The target is protein VAC14 homolog.

Target sequence: MSDKDYSPLSSACVRALSDKLYDKRKAAALEIEKMVKDFAAVNNQEQISRLIRVLEEFAMSHNPHTRKGGLIGLAAVAIGLGTRVWHSLFC

Starting nanobody, numbered sequentially rather than by an antibody scheme: QVQLQESGGGLVQAGGSLRLSCVASGRDISIYYTVWFRQAPGKERKFVAAIYGDDTVYAESVKGRFTISRDNAKNTVHLQMNSLKPEDTAVYYCHSKIFGSGEHYWGKGTQVTVSS

Predicted starting complex, target first:
């Protein structure tokens, strides 16, 4: 089994992202949006890129709640980055 | 090589509806992560909606009015846009990516204009 490091996401955020309830997943996504805005404000591109890789891994998970969490998390990154950075990270 | 082609844009009055389509061609892709973005004149591109498998996500400004869906038989993603408002005026782009791969694709965009 590989060791999993979901930094910069906290374990609480990961659990909320994978929750069966949409409202809990949305609350976690809003936290991710804020986190991304904070990273962008200090030009921490390394942490933004790591966050995206973690969320893409979640979107490919065998666990359906984790897949839902990955997708809403990626949407939150898109919203938090605003449009200028989004294009370069996904092109 | 995958290519994306958007269609369905046009001019519509406020309160009206449009249905956008994003058709993928090329390789057989069973799992696309597909996102609709929009870009208003003089503004930056903004997230609208995304779909992967059965899961969907919407920007708050469009939730309840827009529906993203997938037609696997036609390798097409749709964006049904209802109750349109002038602030929805933008070029709408589709973007698709295969997770775990560096492959990603953009359409050329389709214009949506909502008059008051």
């Amino acid at each position: 089994m590989s060791d999993k490091d979901y930094s910069p996401l906290s374990s609480a955020c990961v659990r909320a992202l994978s929750d069966k309830l949409y409202d809990k997943r949305k609350a976690a996504a809003l936290e991710i949006e804020k986190m991304v805005k904070d990273f962008a404000a200090v030009n921490n591109q390394e942490q933004i890129s790591r966050l995206i890789r973690v969320l893409e891994e979640f979107a490919m998970s065998h666990n359906p709640h984790t897949r839902k969490g990955g997708l809403i998390g990626l949407a939150a990154v898109a919203i938090g980055l605003g449009t200028r950075v989004w294009h370069s990270l996904f092109c | 090589q995958v290519q994306l082609q958007e269609s369905g844009g046009g001019l519509v009055q406020a309160g009206g509806s449009l249905r956008l389509s994003c058709v993928a061609s090329g390789r057989d892709i069973s799992i696309y992560y597909t996102v609709w973005f929009r870009q208003a004149p003089g503004k930056e591109r903004k997230f609208v909606a995304a779909i992967y498998g059965d899961d969907t996500v919407y920007a708050e400004s469009v939730k309840g009015r827009f529906t993203i869906s997938r037609d696997n038989a036609k390798n097409t993603v749709h964006l049904q846009m209802n109750s349109l408002k002038p602030e929805d005026t933008a070029v709408y782009y589709c973007h698709s990516k295969i997770f775990g791969s560096g492959e990603h694709y953009w359409g050329k965009g389709t214009q949506v204009t909502v008059s008051s």

Nothing here was measured in a lab: every structure and every effect is a computer prediction.

## Step 1: Y52E

What does the replacement Y52E do in the nanobody's CDR2, where the tyrosine rests against target L71?

It is predicted to impair binding, so the starting design remains the current lead. The variant has no reliable modelled pose. A charged glutamate is probably a poor substitute for an aromatic ring beside a leucine.

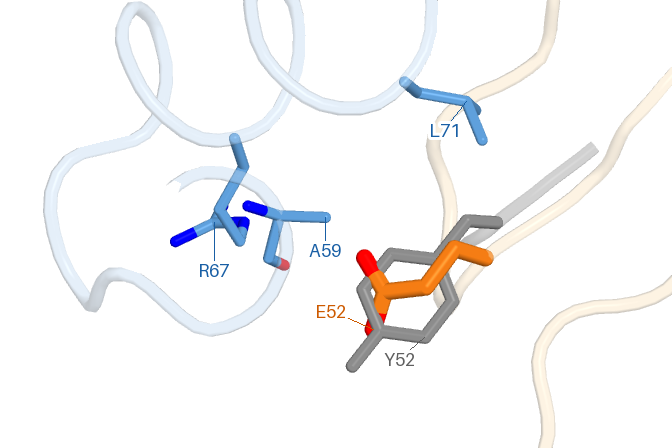
Y52E near target A59, R67 and L71, with the old side chain gray, the new one orange and target residues blue. Here and below, any dashes link polar atoms that lie close in one sampled model; the discussion ignores those that don't recur across predictions.

## Step 2: F99V

In CDR3, F99 touches target E56, A59, M60 and L74. How does the smaller side chain of F99V fare?

Predicted affinity is about the same, and the replacement is not kept. Valine reaches only E56 and M60, while nanobody Y33 gains contact with target E56 and nanobody F37 with target I79. These gains may offset the loss.

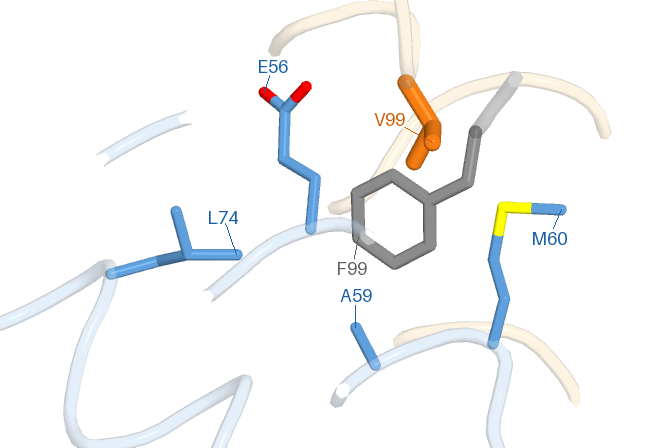
F99V with target E56, A59, M60 and L74.

## Step 3: V57T

V57 in CDR2 lies against target L71, I72 and A75. What happens when V57T swaps a methyl group for a hydroxyl?

Predicted binding is much stronger, and this becomes the current lead. Threonine keeps L71 and I72 but gives up A75. Nanobody E60 gains a hydrogen bond to target Y22 and nestles against target K26. The similarly shaped but more polar side chain may let this edge of the nanobody settle better.

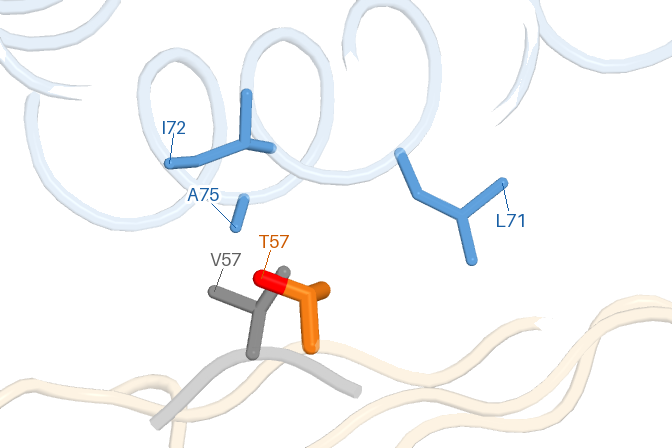
V57T with target L71, I72 and A75.

## Step 4: Y32L

Does Y32L matter, given that this CDR1 tyrosine has no consistent contact with the target?

The replacement is predicted to improve binding and joins V57T in the current lead. Leucine makes no consistent contact either, so the contacts do not explain the gain.

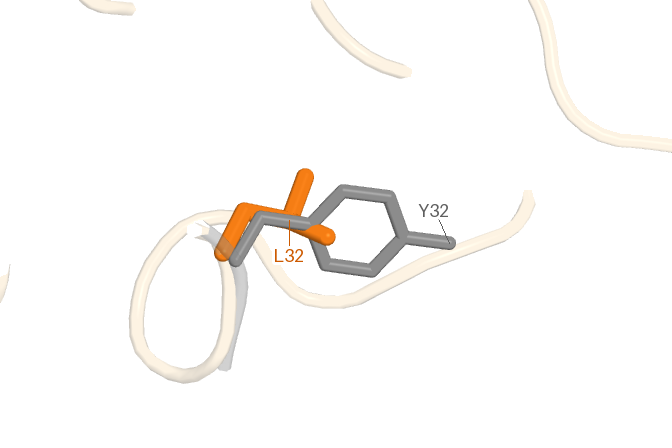
Y32L, with no target residue close enough to draw.

## Step 5: D55A

D55 in CDR2 now forms salt bridges with target R67 and K68. What comes of removing its charge with D55A?

Predicted affinity is lower, so aspartate stays. Alanine touches R67, K68 and L71, and nanobody Y52 regains contact with L71, but nanobody K63 loses a hydrogen bond to target Y22. The new nonpolar contacts apparently do not repay the lost polar ones in this design.

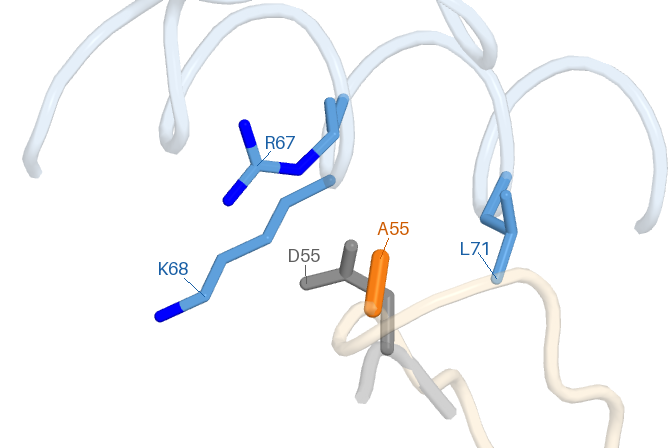
D55A with target R67, K68 and L71.

## Step 6: D55L/T57Y/K97M

What is the effect of D55L/T57Y/K97M? In the current lead, D55 pairs with target R67 and K68, T57 touches target L71 and I72, and K97 in CDR3 forms a salt bridge with target E56.

Predicted binding is much weaker, and the set is dropped. L55 lies against R67, K68 and L71, Y57 against I72 and A75, and M97 against target W86 and F90. The salt bridges at positions 55 and 97 disappear, as do the hydrogen bonds from nanobody E60 and K63 to target Y22. Those losses may outweigh the new packing, though no single replacement can be blamed.

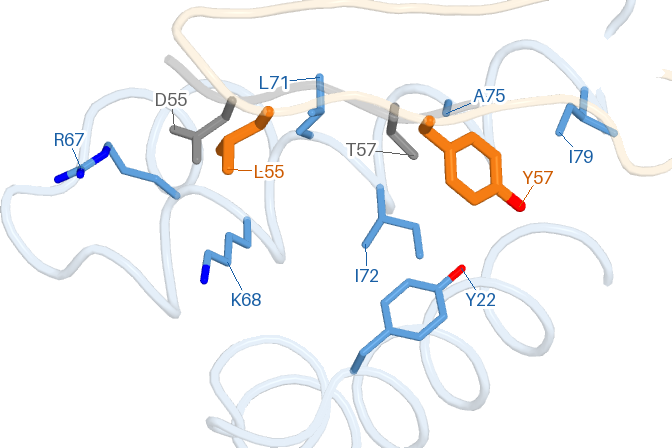
T57Y and D55L with target Y22, R67, K68, L71, I72, A75 and I79.

## Step 7: Y52L/T56V/G100A

In CDR2, Y52 now meets target A59 and M60, and T56 grazes target L71. In CDR3, the backbone of G100 hydrogen-bonds to target E56. How does Y52L/T56V/G100A fare?

The combination is predicted to impair binding severely and is discarded. L52 reaches only A59, V56 still just brushes L71, and A100 has no lasting contact. The lost M60 contact and the lost backbone bond are both plausible causes.

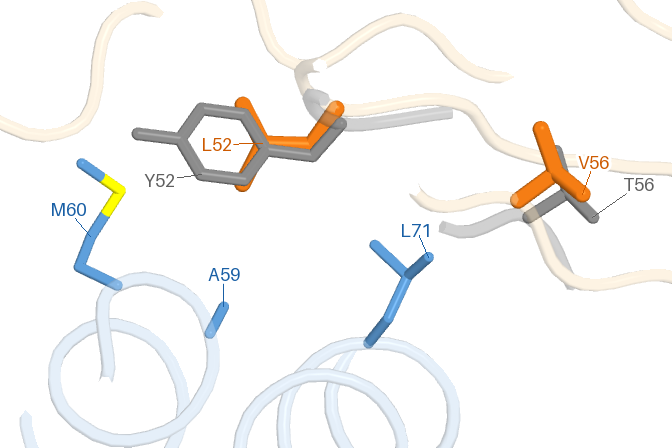
Y52L and T56V with target A59, M60 and L71.

## Step 8: Y52S/D55A/T57V

What does Y52S/D55A/T57V do to CDR2? Y52 contacts target A59 and M60, D55 pairs with target R67 and K68, and T57 sits by target L71 and I72.

Predicted affinity is far lower, leaving the current lead in place. S52 touches L71 instead, A55 touches only K68, and V57 keeps L71 and I72. Nanobody F99 also loses target L74. The set removes a ring and a charge while undoing the gain of step 3, and each may contribute.

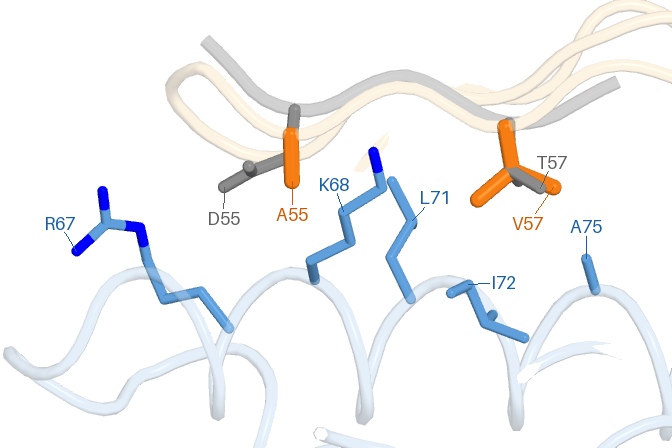
T57V and D55A with target R67, K68, L71, I72 and A75.

## Step 9: D55Y

D55Y puts an aromatic ring where aspartate pairs with target R67 and K68. What follows?

Predicted binding weakens sharply, and the replacement is rejected. No trustworthy pose emerges. Since alanine costs less here, tyrosine's bulk probably adds to the penalty of losing the charge.

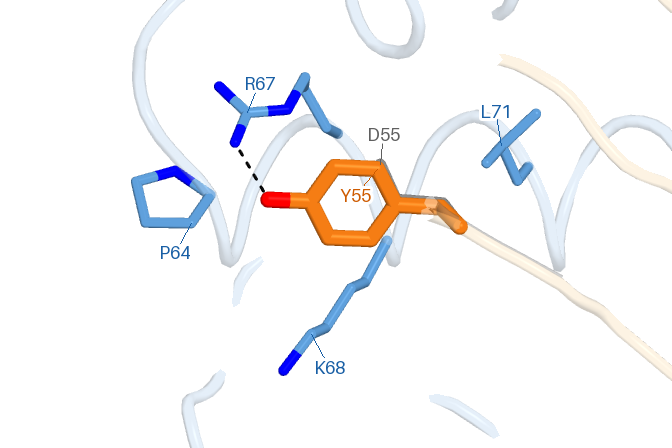
D55Y with target P64, R67, K68 and L71.

## Step 10: F99L

How does F99L compare with the phenylalanine that spans target E56, A59, M60 and L74?

Predicted affinity is much lower, so F99 stays. Leucine holds only E56 and M60. Valine does the same in step 2 without a penalty, so the missing contacts are not a full explanation. That variant has a different background and gains contacts elsewhere, which may account for the difference.

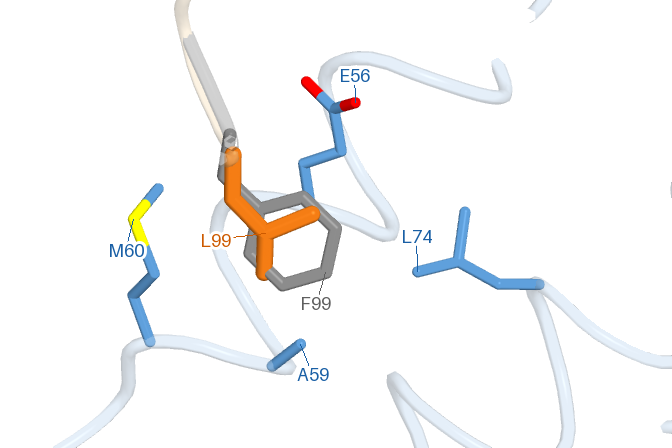
F99L with target E56, A59, M60 and L74.

## Step 11: F99Q

What happens when F99Q brings a polar amide to the same patch of target E56, A59, M60 and L74?

It is predicted to impair binding greatly and is not kept. Glutamine finds no stable contact, and the nanobody shifts, losing the salt bridge from its D55 to target K68 and the hydrogen bond from its E60 to target Y22. This largely nonpolar patch seems to need a hydrophobic partner.

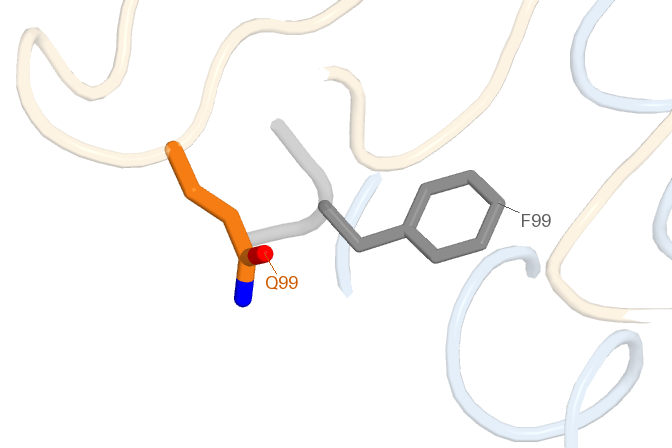
F99Q with the old binder overlaid on the new pose and no target residue close enough to draw.

## Step 12: A50L

A50 in CDR2 only skims target L71. What does the longer side chain of A50L do?

Predicted binding is far weaker, so alanine remains. Leucine does reach L71, as do nanobody Y52 and D55. However, nanobody T57 loses L71, Y52 loses target M60, and nanobody E60 loses its bond to target Y22. The extra bulk likely displaces its neighbours.

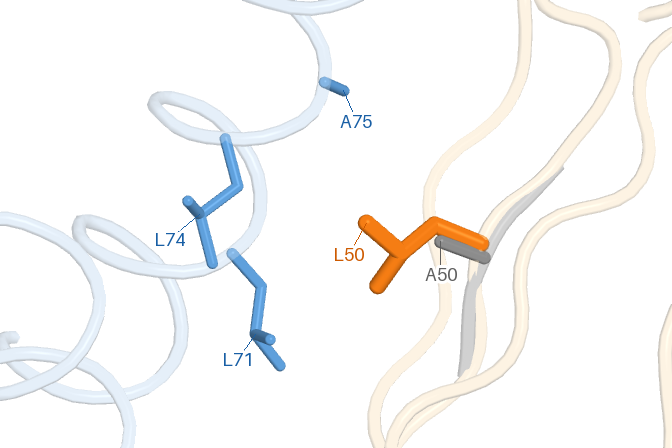
A50L with target L71, L74 and A75.

## Step 13: Y33L/Y52W/F99Y

What comes of changing an aromatic residue in each CDR with Y33L/Y52W/F99Y? Y33 rests on target L71 and L74, Y52 on target A59 and M60, and F99 on those two plus target E56 and L74.

Predicted affinity falls steeply, and the set is discarded. With no dependable pose, the cause is unclear, though reshaping three side chains around one patch may spoil their joint fit.

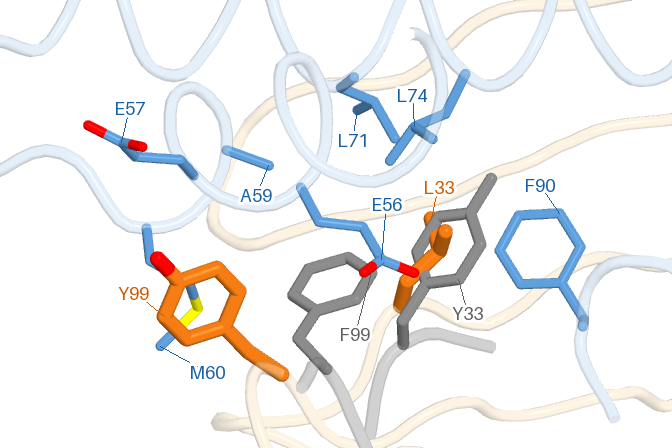
F99Y and Y33L with target E56, E57, A59, M60, L71, L74 and F90.

## Step 14: T57S/K97Q/F99I

T57 contacts target L71 and I72, K97 pairs with target E56, and F99 covers target E56, A59, M60 and L74. How does T57S/K97Q/F99I fare?

Predicted binding is much weaker, and none of these is carried forward. I99 keeps the phenylalanine's partners, but S57 loses its hold and Q97 trades the salt bridge for a hydrogen bond to the L74 backbone. The pose moves, bringing nanobody E44 near target E33. Lost anchors and repulsion between these glutamates may both contribute.

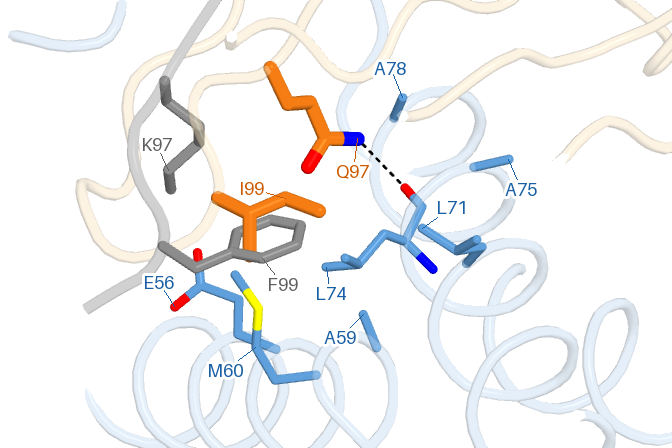
F99I and K97Q with target E56, A59, M60, L71, L74, A75 and A78.

## Step 15: Y33F/Y52M/T57G

What does Y33F/Y52M/T57G do, when Y33 touches target L71 and L74, Y52 target A59 and M60, and T57 target L71 and I72?

The set is predicted to impair binding heavily, so the current lead stands. No credible pose is found. Removing a hydroxyl, a ring and a whole side chain may leave too poor a fit, but their effects cannot be separated.

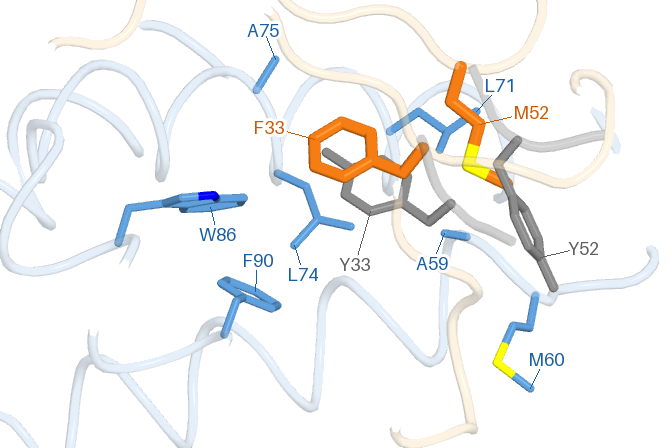
Y33F and Y52M with target A59, M60, L71, L74, A75, W86 and F90.

## Step 16: D55A/H95W/K97R

D55 pairs with target R67 and K68, while in CDR3 H95 touches target F90 and K97 pairs with target E56. What is the effect of D55A/H95W/K97R?

Predicted affinity is higher, and all three enter the current lead. W95 spreads across target W86, H87 and F90, and R97 keeps the E56 salt bridge while adding contact with F90. A55 touches R67, K68 and L71, and nanobody D54 takes over the salt bridge to R67. Since D55A alone is unfavorable, the gain plausibly comes from the larger CDR3 side chains or from the combination.

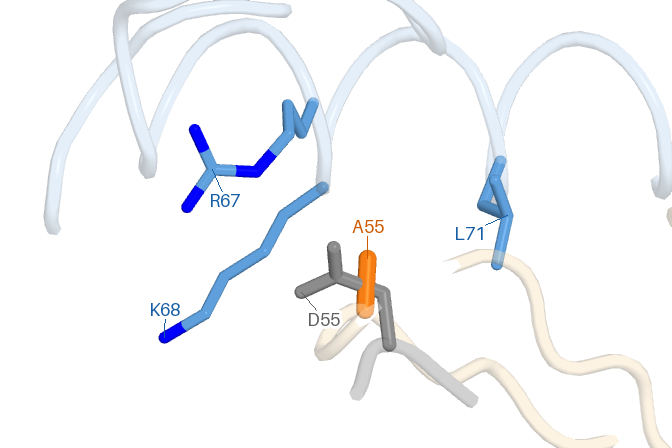
D55A with target R67, K68 and L71.

## Step 17: Y33V/A55V/F99L

Y33 now touches target L74, A55 target R67, K68 and L71, and F99 target E56, A59, M60 and L74. What follows from Y33V/A55V/F99L?

Predicted binding is far weaker, and the set is dropped. V33 meets L71 instead, V55 keeps the same partners, and L99 holds only E56 and M60. The nanobody shifts, parting its F47 from target I79 and its Y52 from A59. F99L is a likely contributor given step 10, though the other replacements may matter too.

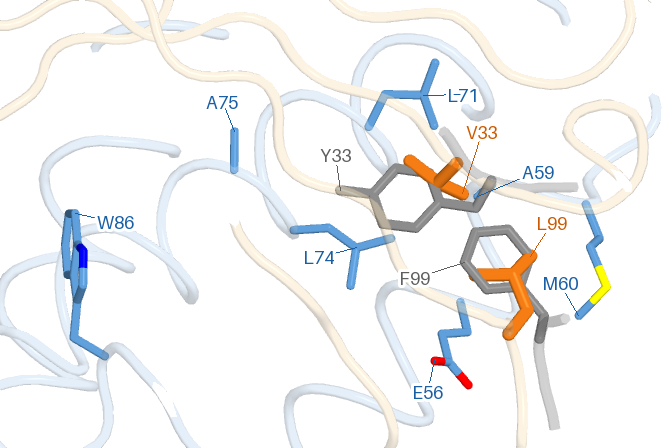
F99L and Y33V with target E56, A59, M60, L71, L74, A75 and W86.

## What the predictions favor

The best design comes from step 16 and carries Y32L/D55A/V57T/H95W/K97R. Its modelled interface is confident, and its predicted binding is much stronger than the starting nanobody's.

Final sequence: QVQLQESGGGLVQAGGSLRLSCVASGRDISILYTVWFRQAPGKERKFVAAIYGDATTYAESVKGRFTISRDNAKNTVHLQMNSLKPEDTAVYYCWSRIFGSGEHYWGKGTQVTVSS

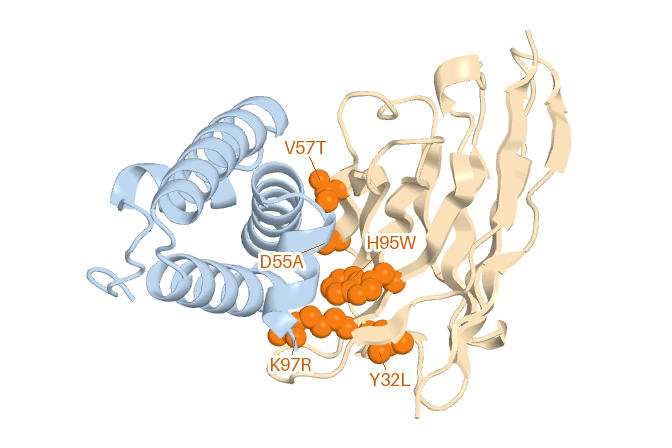
The whole final complex, with the target pale blue, the binder pale orange and side chains that differ from the start as orange spheres.

The predictions favor aromatic residues at nanobody positions 33, 52 and 99 over the hydrophobic patch of target A59, M60, L71 and L74. Position 99 tolerates valine in the starting design, but phenylalanine outperforms leucine and glutamine later. Threonine suits position 57 beside target L71 and I72, and position 50 is best kept small. Leucine is favored over tyrosine at 32, for reasons the contacts do not show.

Around this core, the best design sets W95 against target W86, H87 and F90, while framework F37, R45, F47 and W106 together cover target A75, I79, T83 and H87. Its charges are complementary: nanobody R97 meets target E56, nanobody D54 meets target R67, and nanobody E60 meets target K26 while hydrogen-bonding to target Y22. The backbone of nanobody G100 also bonds to E56. Position 55 favors aspartate when changed alone, with alanine accepted alongside W95 and R97.

The predictions argue against glutamate at 52, glutamine or leucine at 99, and added bulk at 50 or 55. Combinations that remove the positive charge at 97 or reshape several core aromatic residues at once are also disfavored.